The target is a MerR family transcriptional regulator from an unclassified Treponema, or possibly one domain of it: MASYSIGDVEKILQVKAHVLRYWEREIPLIQPRKDINGRRIYSSRDVRILLRLKHLLYQKRYTIEGAREELLRELSGPTQDLLAQVDEIRSELLQIFMMVHKWTKDDDEPLSPTDSTTEP

The starting binder is an antibody Fv with these heavy-chain and light-chain variable domains: VH: EVQLVESGGGLVQPGGSLRLSCAASGFTSDNSELHWVRQAPGKGLEWVAYINLIMDLTSYADSVKGRFTISADTSKNTAYLQMNSLRAEDTAVYYCARVEKPSDYGYPHRRSYPLAYWGQGTLVTVSS VL: DIQMTQSPSSLSASVGDRVTITCRASQSIDNHLAWYQQKPGKAPKLLIYSASTLQSGVPSRFSGSRSGTDFTLTISSLQPEDFATYYCQQILIVPLTFGQGTKVEIK

The site joins two parts of the target. One is a helical stretch bearing His18, Tyr22, Trp23, Arg25 and Glu26. The other runs from the helical Leu57 and Tyr58, through a loop of Arg61, Tyr62 and Thr63, into a helix bearing Ile64, Glu65, Gly66, Arg68 and Glu69. At the start, heavy-chain CDR-H2 lies against target Tyr22, Trp23, Leu57 and Tyr58, while CDR-H3 reaches Glu26, Ile64, Glu65 and Arg68. Light-chain CDR-L3 follows the target loop, and CDR-L1 faces the helix beyond it.

All structures and outcomes here come from computation, and no affinity has been measured. Each variant is built on the best design so far, the incumbent, and compared with it. Residues are numbered sequentially along each chain rather than by an antibody scheme.

The first variant carries heavy-chain Leu57Glu and is far inferior by the score. The leucine packs against target Tyr58, whereas the glutamate only grazes that ring. Elsewhere, heavy-chain Ser32 gains a hydrogen bond to target Tyr22, and heavy-chain Tyr113 loses its backbone hydrogen bond to target Glu65. A carboxylate is costly to remove from water and probably makes a poor substitute for a hydrocarbon against an aromatic ring. The starting design remains the incumbent.

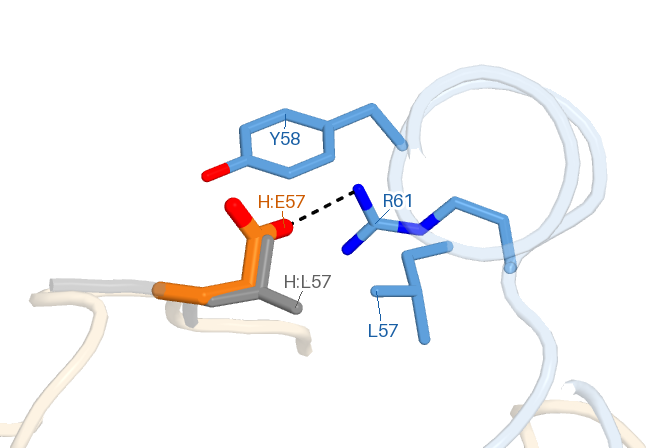
Heavy-chain Leu57Glu is shown with target Leu57, Tyr58 and Arg61, with the old side chain in gray, the new one in orange and target residues in blue. Throughout, dashed lines are the polar contacts of just the one model drawn; the text follows the consensus of the predictions, so the two can differ.

The next variant combines heavy-chain Met55Phe, Pro108Glu and His109Tyr, and predicted affinity decreases sharply. In the incumbent, Met55 nestles among target Tyr22, Trp23, Leu57 and Tyr58. Pro108 only brushes target Arg25 and Glu26, and His109 is similarly peripheral at target Arg68. The variant cannot be placed reliably on the target, so its contacts are unknown. A rigid ring might fit poorly where flexible methionine sits, but either CDR-H3 edit could also be responsible. None of the three is kept.

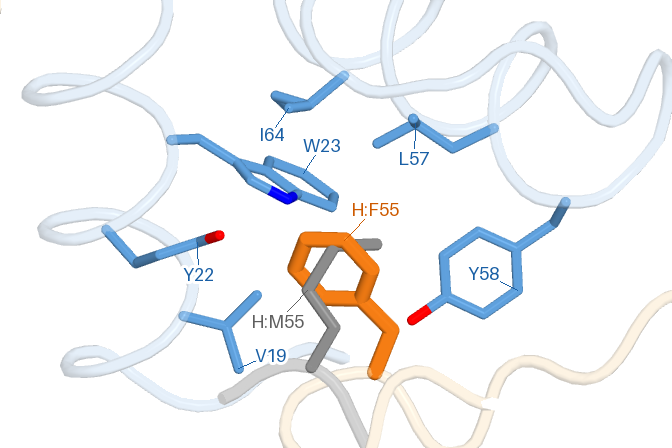
Heavy-chain Met55Phe is shown with target Val19, Tyr22, Trp23, Leu57, Tyr58 and Ile64.

Heavy-chain Met55Glu, together with light-chain Leu92Lys and Pro95Arg, is predicted to be strongly deleterious. The antibody adopts a different pose, and Glu55 makes no lasting contact in place of methionine's hydrophobic packing. Lys92 preserves leucine's packing on target Tyr62 and Gly66 and its backbone pairing with Thr63, adding further hydrogen bonding to Thr63 and a salt bridge to Glu70. Light-chain position 95 has no consistent contact as either proline or arginine. Vacating the hydrophobic patch is a plausible cause, though losing the proline could also reshape CDR-L3. The incumbent stands.

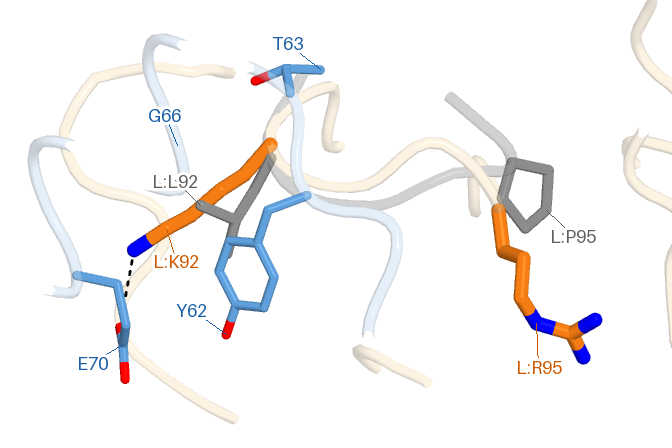
Light-chain Leu92Lys and Pro95Arg are shown with target Tyr62, Thr63, Gly66 and Glu70.

With light-chain Ile93Ser, the design underperforms in silico. Isoleucine rests on target Tyr62, while the small, polar serine gives up that contact and merely skims Thr63. Light-chain Leu96 also stops packing on target Thr63, and heavy-chain Arg111 comes close to the like-charged target Arg68. The loss of nonpolar bulk against the target loop is the likeliest explanation, and isoleucine stays.

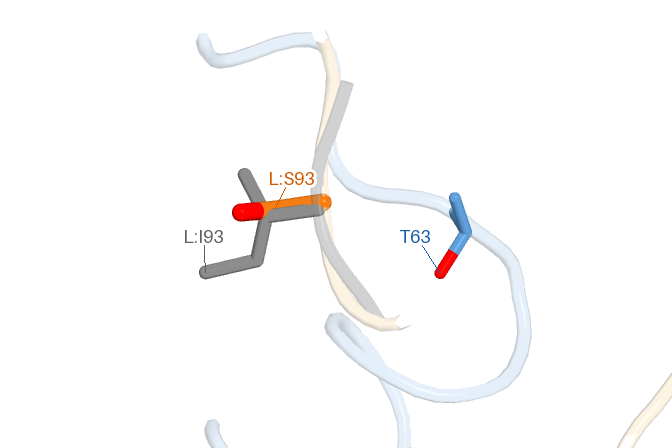
Light-chain Ile93Ser is shown with target Thr63, with the old binder superimposed on the new pose.

Light-chain Asn31Tyr increases predicted affinity. The asparagine has no stable contact, but the tyrosine both packs on target Glu69 and hydrogen-bonds to it. Tyrosine suits an exposed glutamate because its ring can cover the aliphatic part of the side chain while its hydroxyl meets the carboxylate. That gain apparently outweighs two other changes: light-chain His32 no longer packs on Glu69, and heavy-chain Glu33 approaches the like-charged target Glu65. This variant becomes the incumbent.

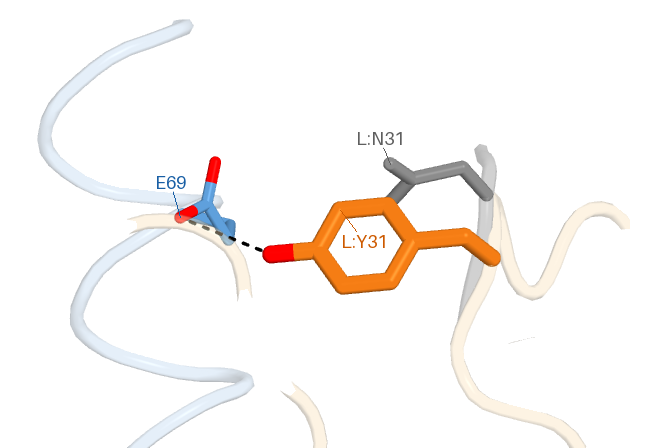
Light-chain Asn31Tyr is shown with target Glu69.

The variant with light-chain Val94Ala is superior by the score. Valine and alanine both pack on target Arg61 and form a backbone-to-backbone hydrogen bond with it, so the local contacts do not explain the difference. Farther away, heavy-chain Leu57 gains packing on the target's own Leu57. The smaller side chain may let the surfaces settle together more easily, though that is only an inference. Ala94 is carried forward alongside Tyr31.

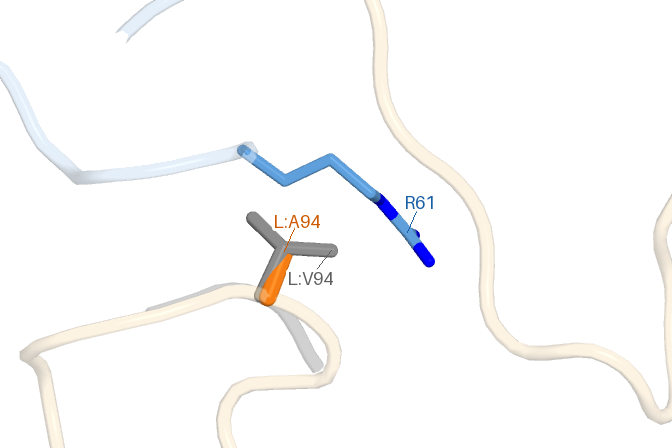
Light-chain Val94Ala is shown with target Arg61.

Heavy-chain His109Trp is predicted to be neutral. The histidine has no persistent contact in this incumbent, and the larger tryptophan reaches target Leu72. Added packing at the edge of the site seems to be worth little here, so the edit is not adopted.

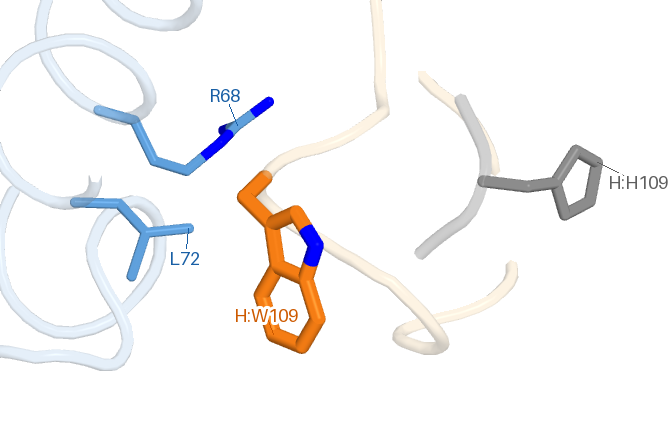
Heavy-chain His109Trp is shown with target Arg68 and Leu72, with the old binder superimposed on the new pose.

For light-chain Ile93Gly, predicted affinity decreases. Isoleucine now packs on both target Arg61 and Tyr62, whereas glycine makes only glancing contact with them and with Thr63. A new salt bridge from heavy-chain Arg110 to target Glu69 does not make up the difference. Serine and glycine both remove the same hydrophobic bulk, which supports the idea that this position needs a substantial side chain against the loop. Ile93 is retained.

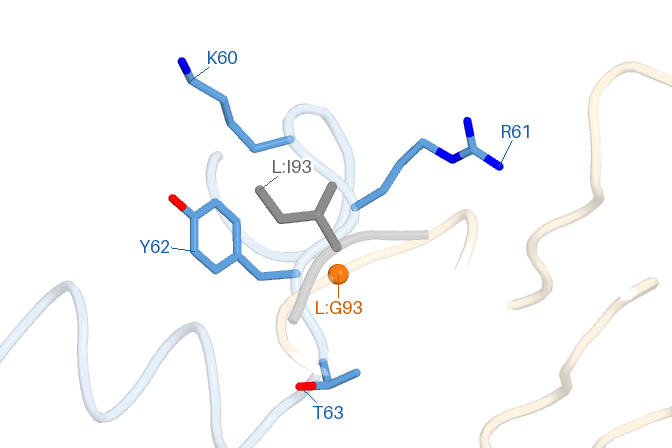
Light-chain Ile93Gly is shown with target Lys60, Arg61, Tyr62 and Thr63.

Heavy-chain Asn52Ile is about level with the incumbent by the score. Asparagine hydrogen-bonds to target Tyr22, which isoleucine cannot do and scarcely reaches. The packing between heavy-chain Leu57 and target Leu57 also disappears. Neither contact appears essential, perhaps because a hydrogen bond at a protein surface largely replaces one made to water. The incumbent is unchanged.

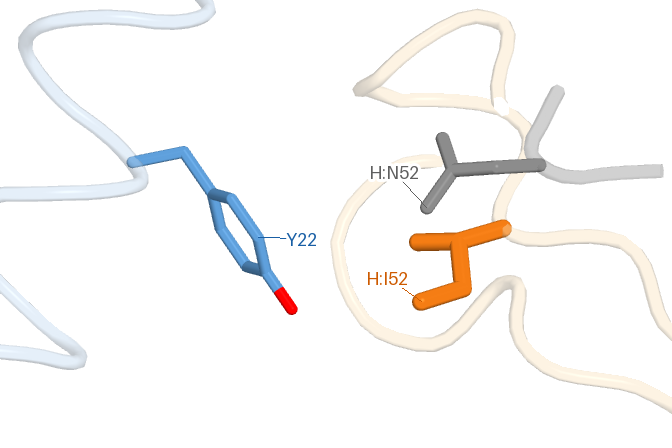
Heavy-chain Asn52Ile is shown with target Tyr22.

A charge reversal, heavy-chain Arg111Asp, leaves predicted affinity essentially unchanged. The arginine forms a salt bridge with target Glu69 in the incumbent, while the shorter aspartate only brushes target Glu65 and Arg68. The bridge evidently contributes little overall, as is common for ion pairs screened by solvent. Arginine remains in place.

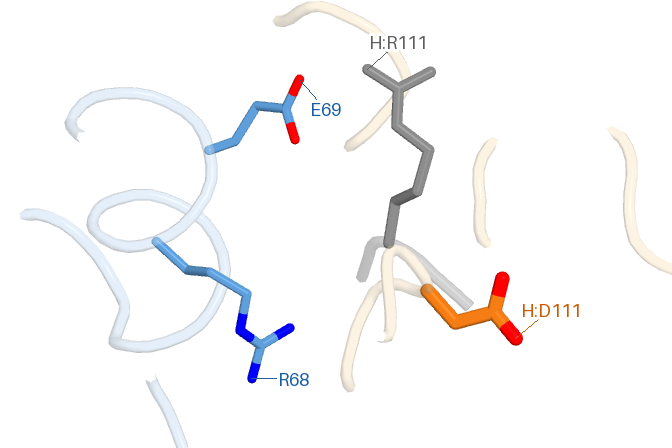
Heavy-chain Arg111Asp is shown with target Arg68 and Glu69.

The variant with heavy-chain Ser103Asp performs on a par with the incumbent in silico. Neither side chain at this CDR-H3 position engages the target consistently, so the added charge probably has nothing nearby to attract or repel. The edit is set aside.

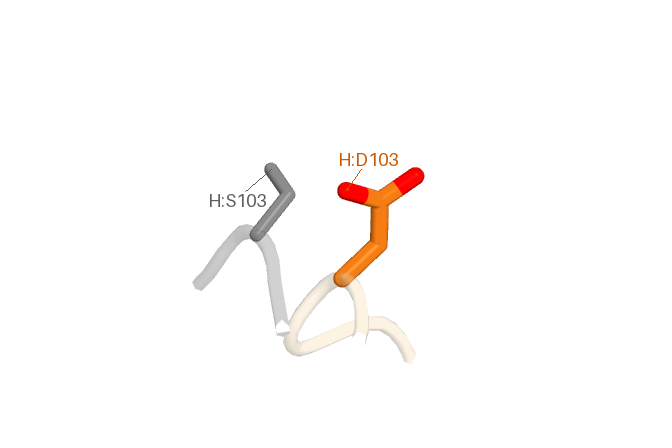
Heavy-chain Ser103Asp is shown, with no target residue near enough to be drawn.

Heavy-chain Asp30Thr is predicted to have little effect. Aspartate in CDR-H1 forms a salt bridge with target Arg25, and threonine makes no regular contact. Like the Arg111 bridge, this ion pair seems dispensable on its own. With nothing gained, Asp30 stays.

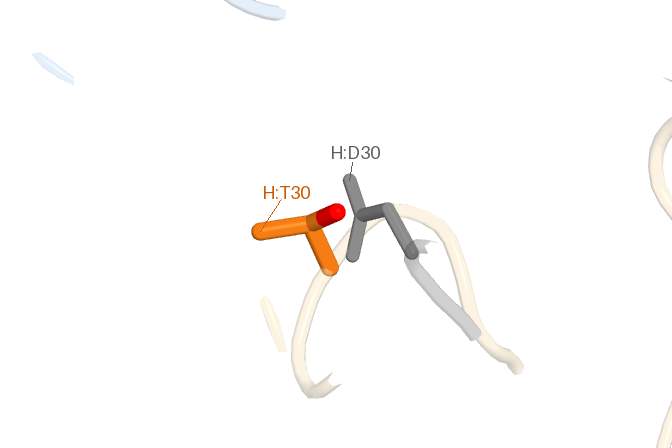
Heavy-chain Asp30Thr is shown with the old binder superimposed on the new pose and no target residue near enough to be drawn.

Combining heavy-chain Asn52His and Gly106Asp with light-chain His32Leu gives a variant that outperforms the incumbent in silico. His52 keeps the hydrogen bond to target Tyr22 and adds packing against it, as a polar aromatic ring is well suited to do. Heavy-chain position 106 has no sustained contact before or after, and light-chain Leu32 packs on target Glu65 as histidine does. Elsewhere, light-chain Tyr31 gains a hydrogen bond to target Arg68, while heavy-chain Met55 loses its packing on target Tyr58. Fuller engagement of Tyr22 would fit the neutral result for isoleucine, which hardly meets it, but no single edit can be credited. All three enter the new incumbent.

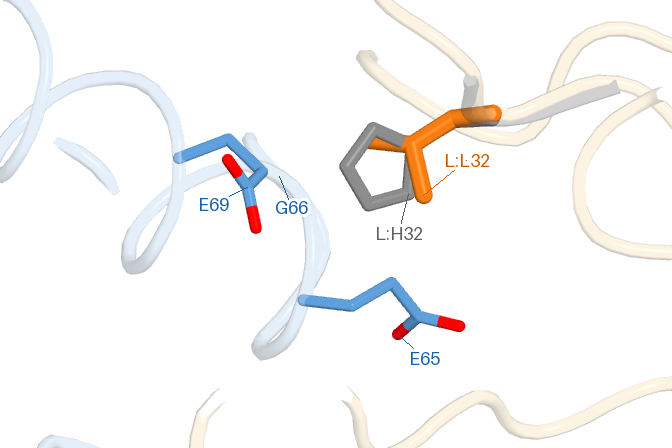
Light-chain His32Leu is shown with target Glu65, Gly66 and Glu69, with the old binder superimposed on the new pose.

With heavy-chain Ser32Pro, predicted affinity holds about steady. Serine makes only marginal contact with target Tyr22, and proline makes none that persists. There is little to lose here, and the loop apparently tolerates the stiffer residue. The incumbent keeps its serine.

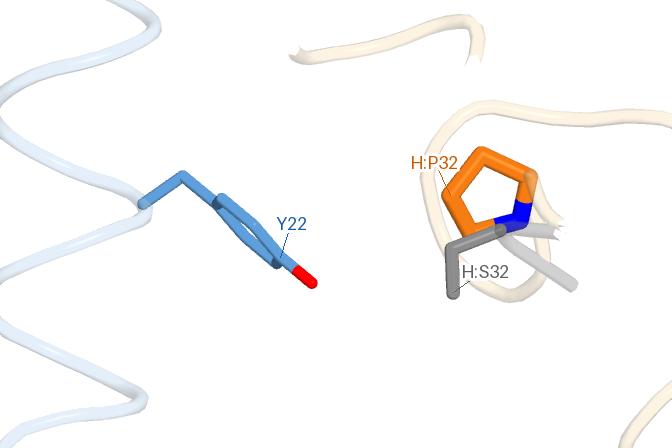
Heavy-chain Ser32Pro is shown with target Tyr22.

The best design overall carries heavy-chain Asn52His and Gly106Asp with light-chain Asn31Tyr, His32Leu and Val94Ala. It is far superior to the starting design by the score, and its interface is modelled with confidence. Its sequences are: VH: EVQLVESGGGLVQPGGSLRLSCAASGFTSDNSELHWVRQAPGKGLEWVAYIHLIMDLTSYADSVKGRFTISADTSKNTAYLQMNSLRAEDTAVYYCARVEKPSDYDYPHRRSYPLAYWGQGTLVTVSS VL: DIQMTQSPSSLSASVGDRVTITCRASQSIDYLLAWYQQKPGKAPKLLIYSASTLQSGVPSRFSGSRSGTDFTLTISSLQPEDFATYYCQQILIAPLTFGQGTKVEIK

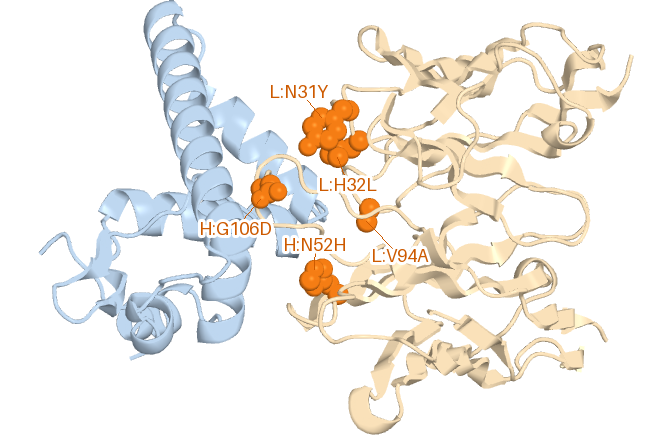
The whole final complex is shown with the target in pale blue, the binder in pale orange and the side chains that differ from the start as orange spheres.

On this target, the predictions favor hydrophobic packing around Tyr22, Trp23, Leu57 and Tyr58. Heavy-chain Leu57 covers target Tyr58, and Met55 packs on target Tyr22, Trp23, Leu57 and Ile64, although Met55 is only ever replaced alongside other edits. Heavy-chain His52 offers a ring and a hydrogen bond to target Tyr22, with its individual benefit unresolved.

Along the target loop from Arg61 to Thr63, the favored arrangement has backbone hydrogen bonds from light-chain positions 91, 92 and 94, a bulky nonpolar residue at 93 and a small one at 94. At the acidic helix, it has light-chain Tyr31 packing on and hydrogen-bonding to target Glu69. Heavy-chain Tyr113 treats target Glu26 similarly, though it is never varied.

The predictions argue against putting an acid at heavy-chain position 57 or shrinking light-chain Ile93, and they suggest caution in replacing heavy-chain Met55. They show little reward for the salt bridges of heavy-chain Asp30 and Arg111, or for extra bulk at the edge of the site.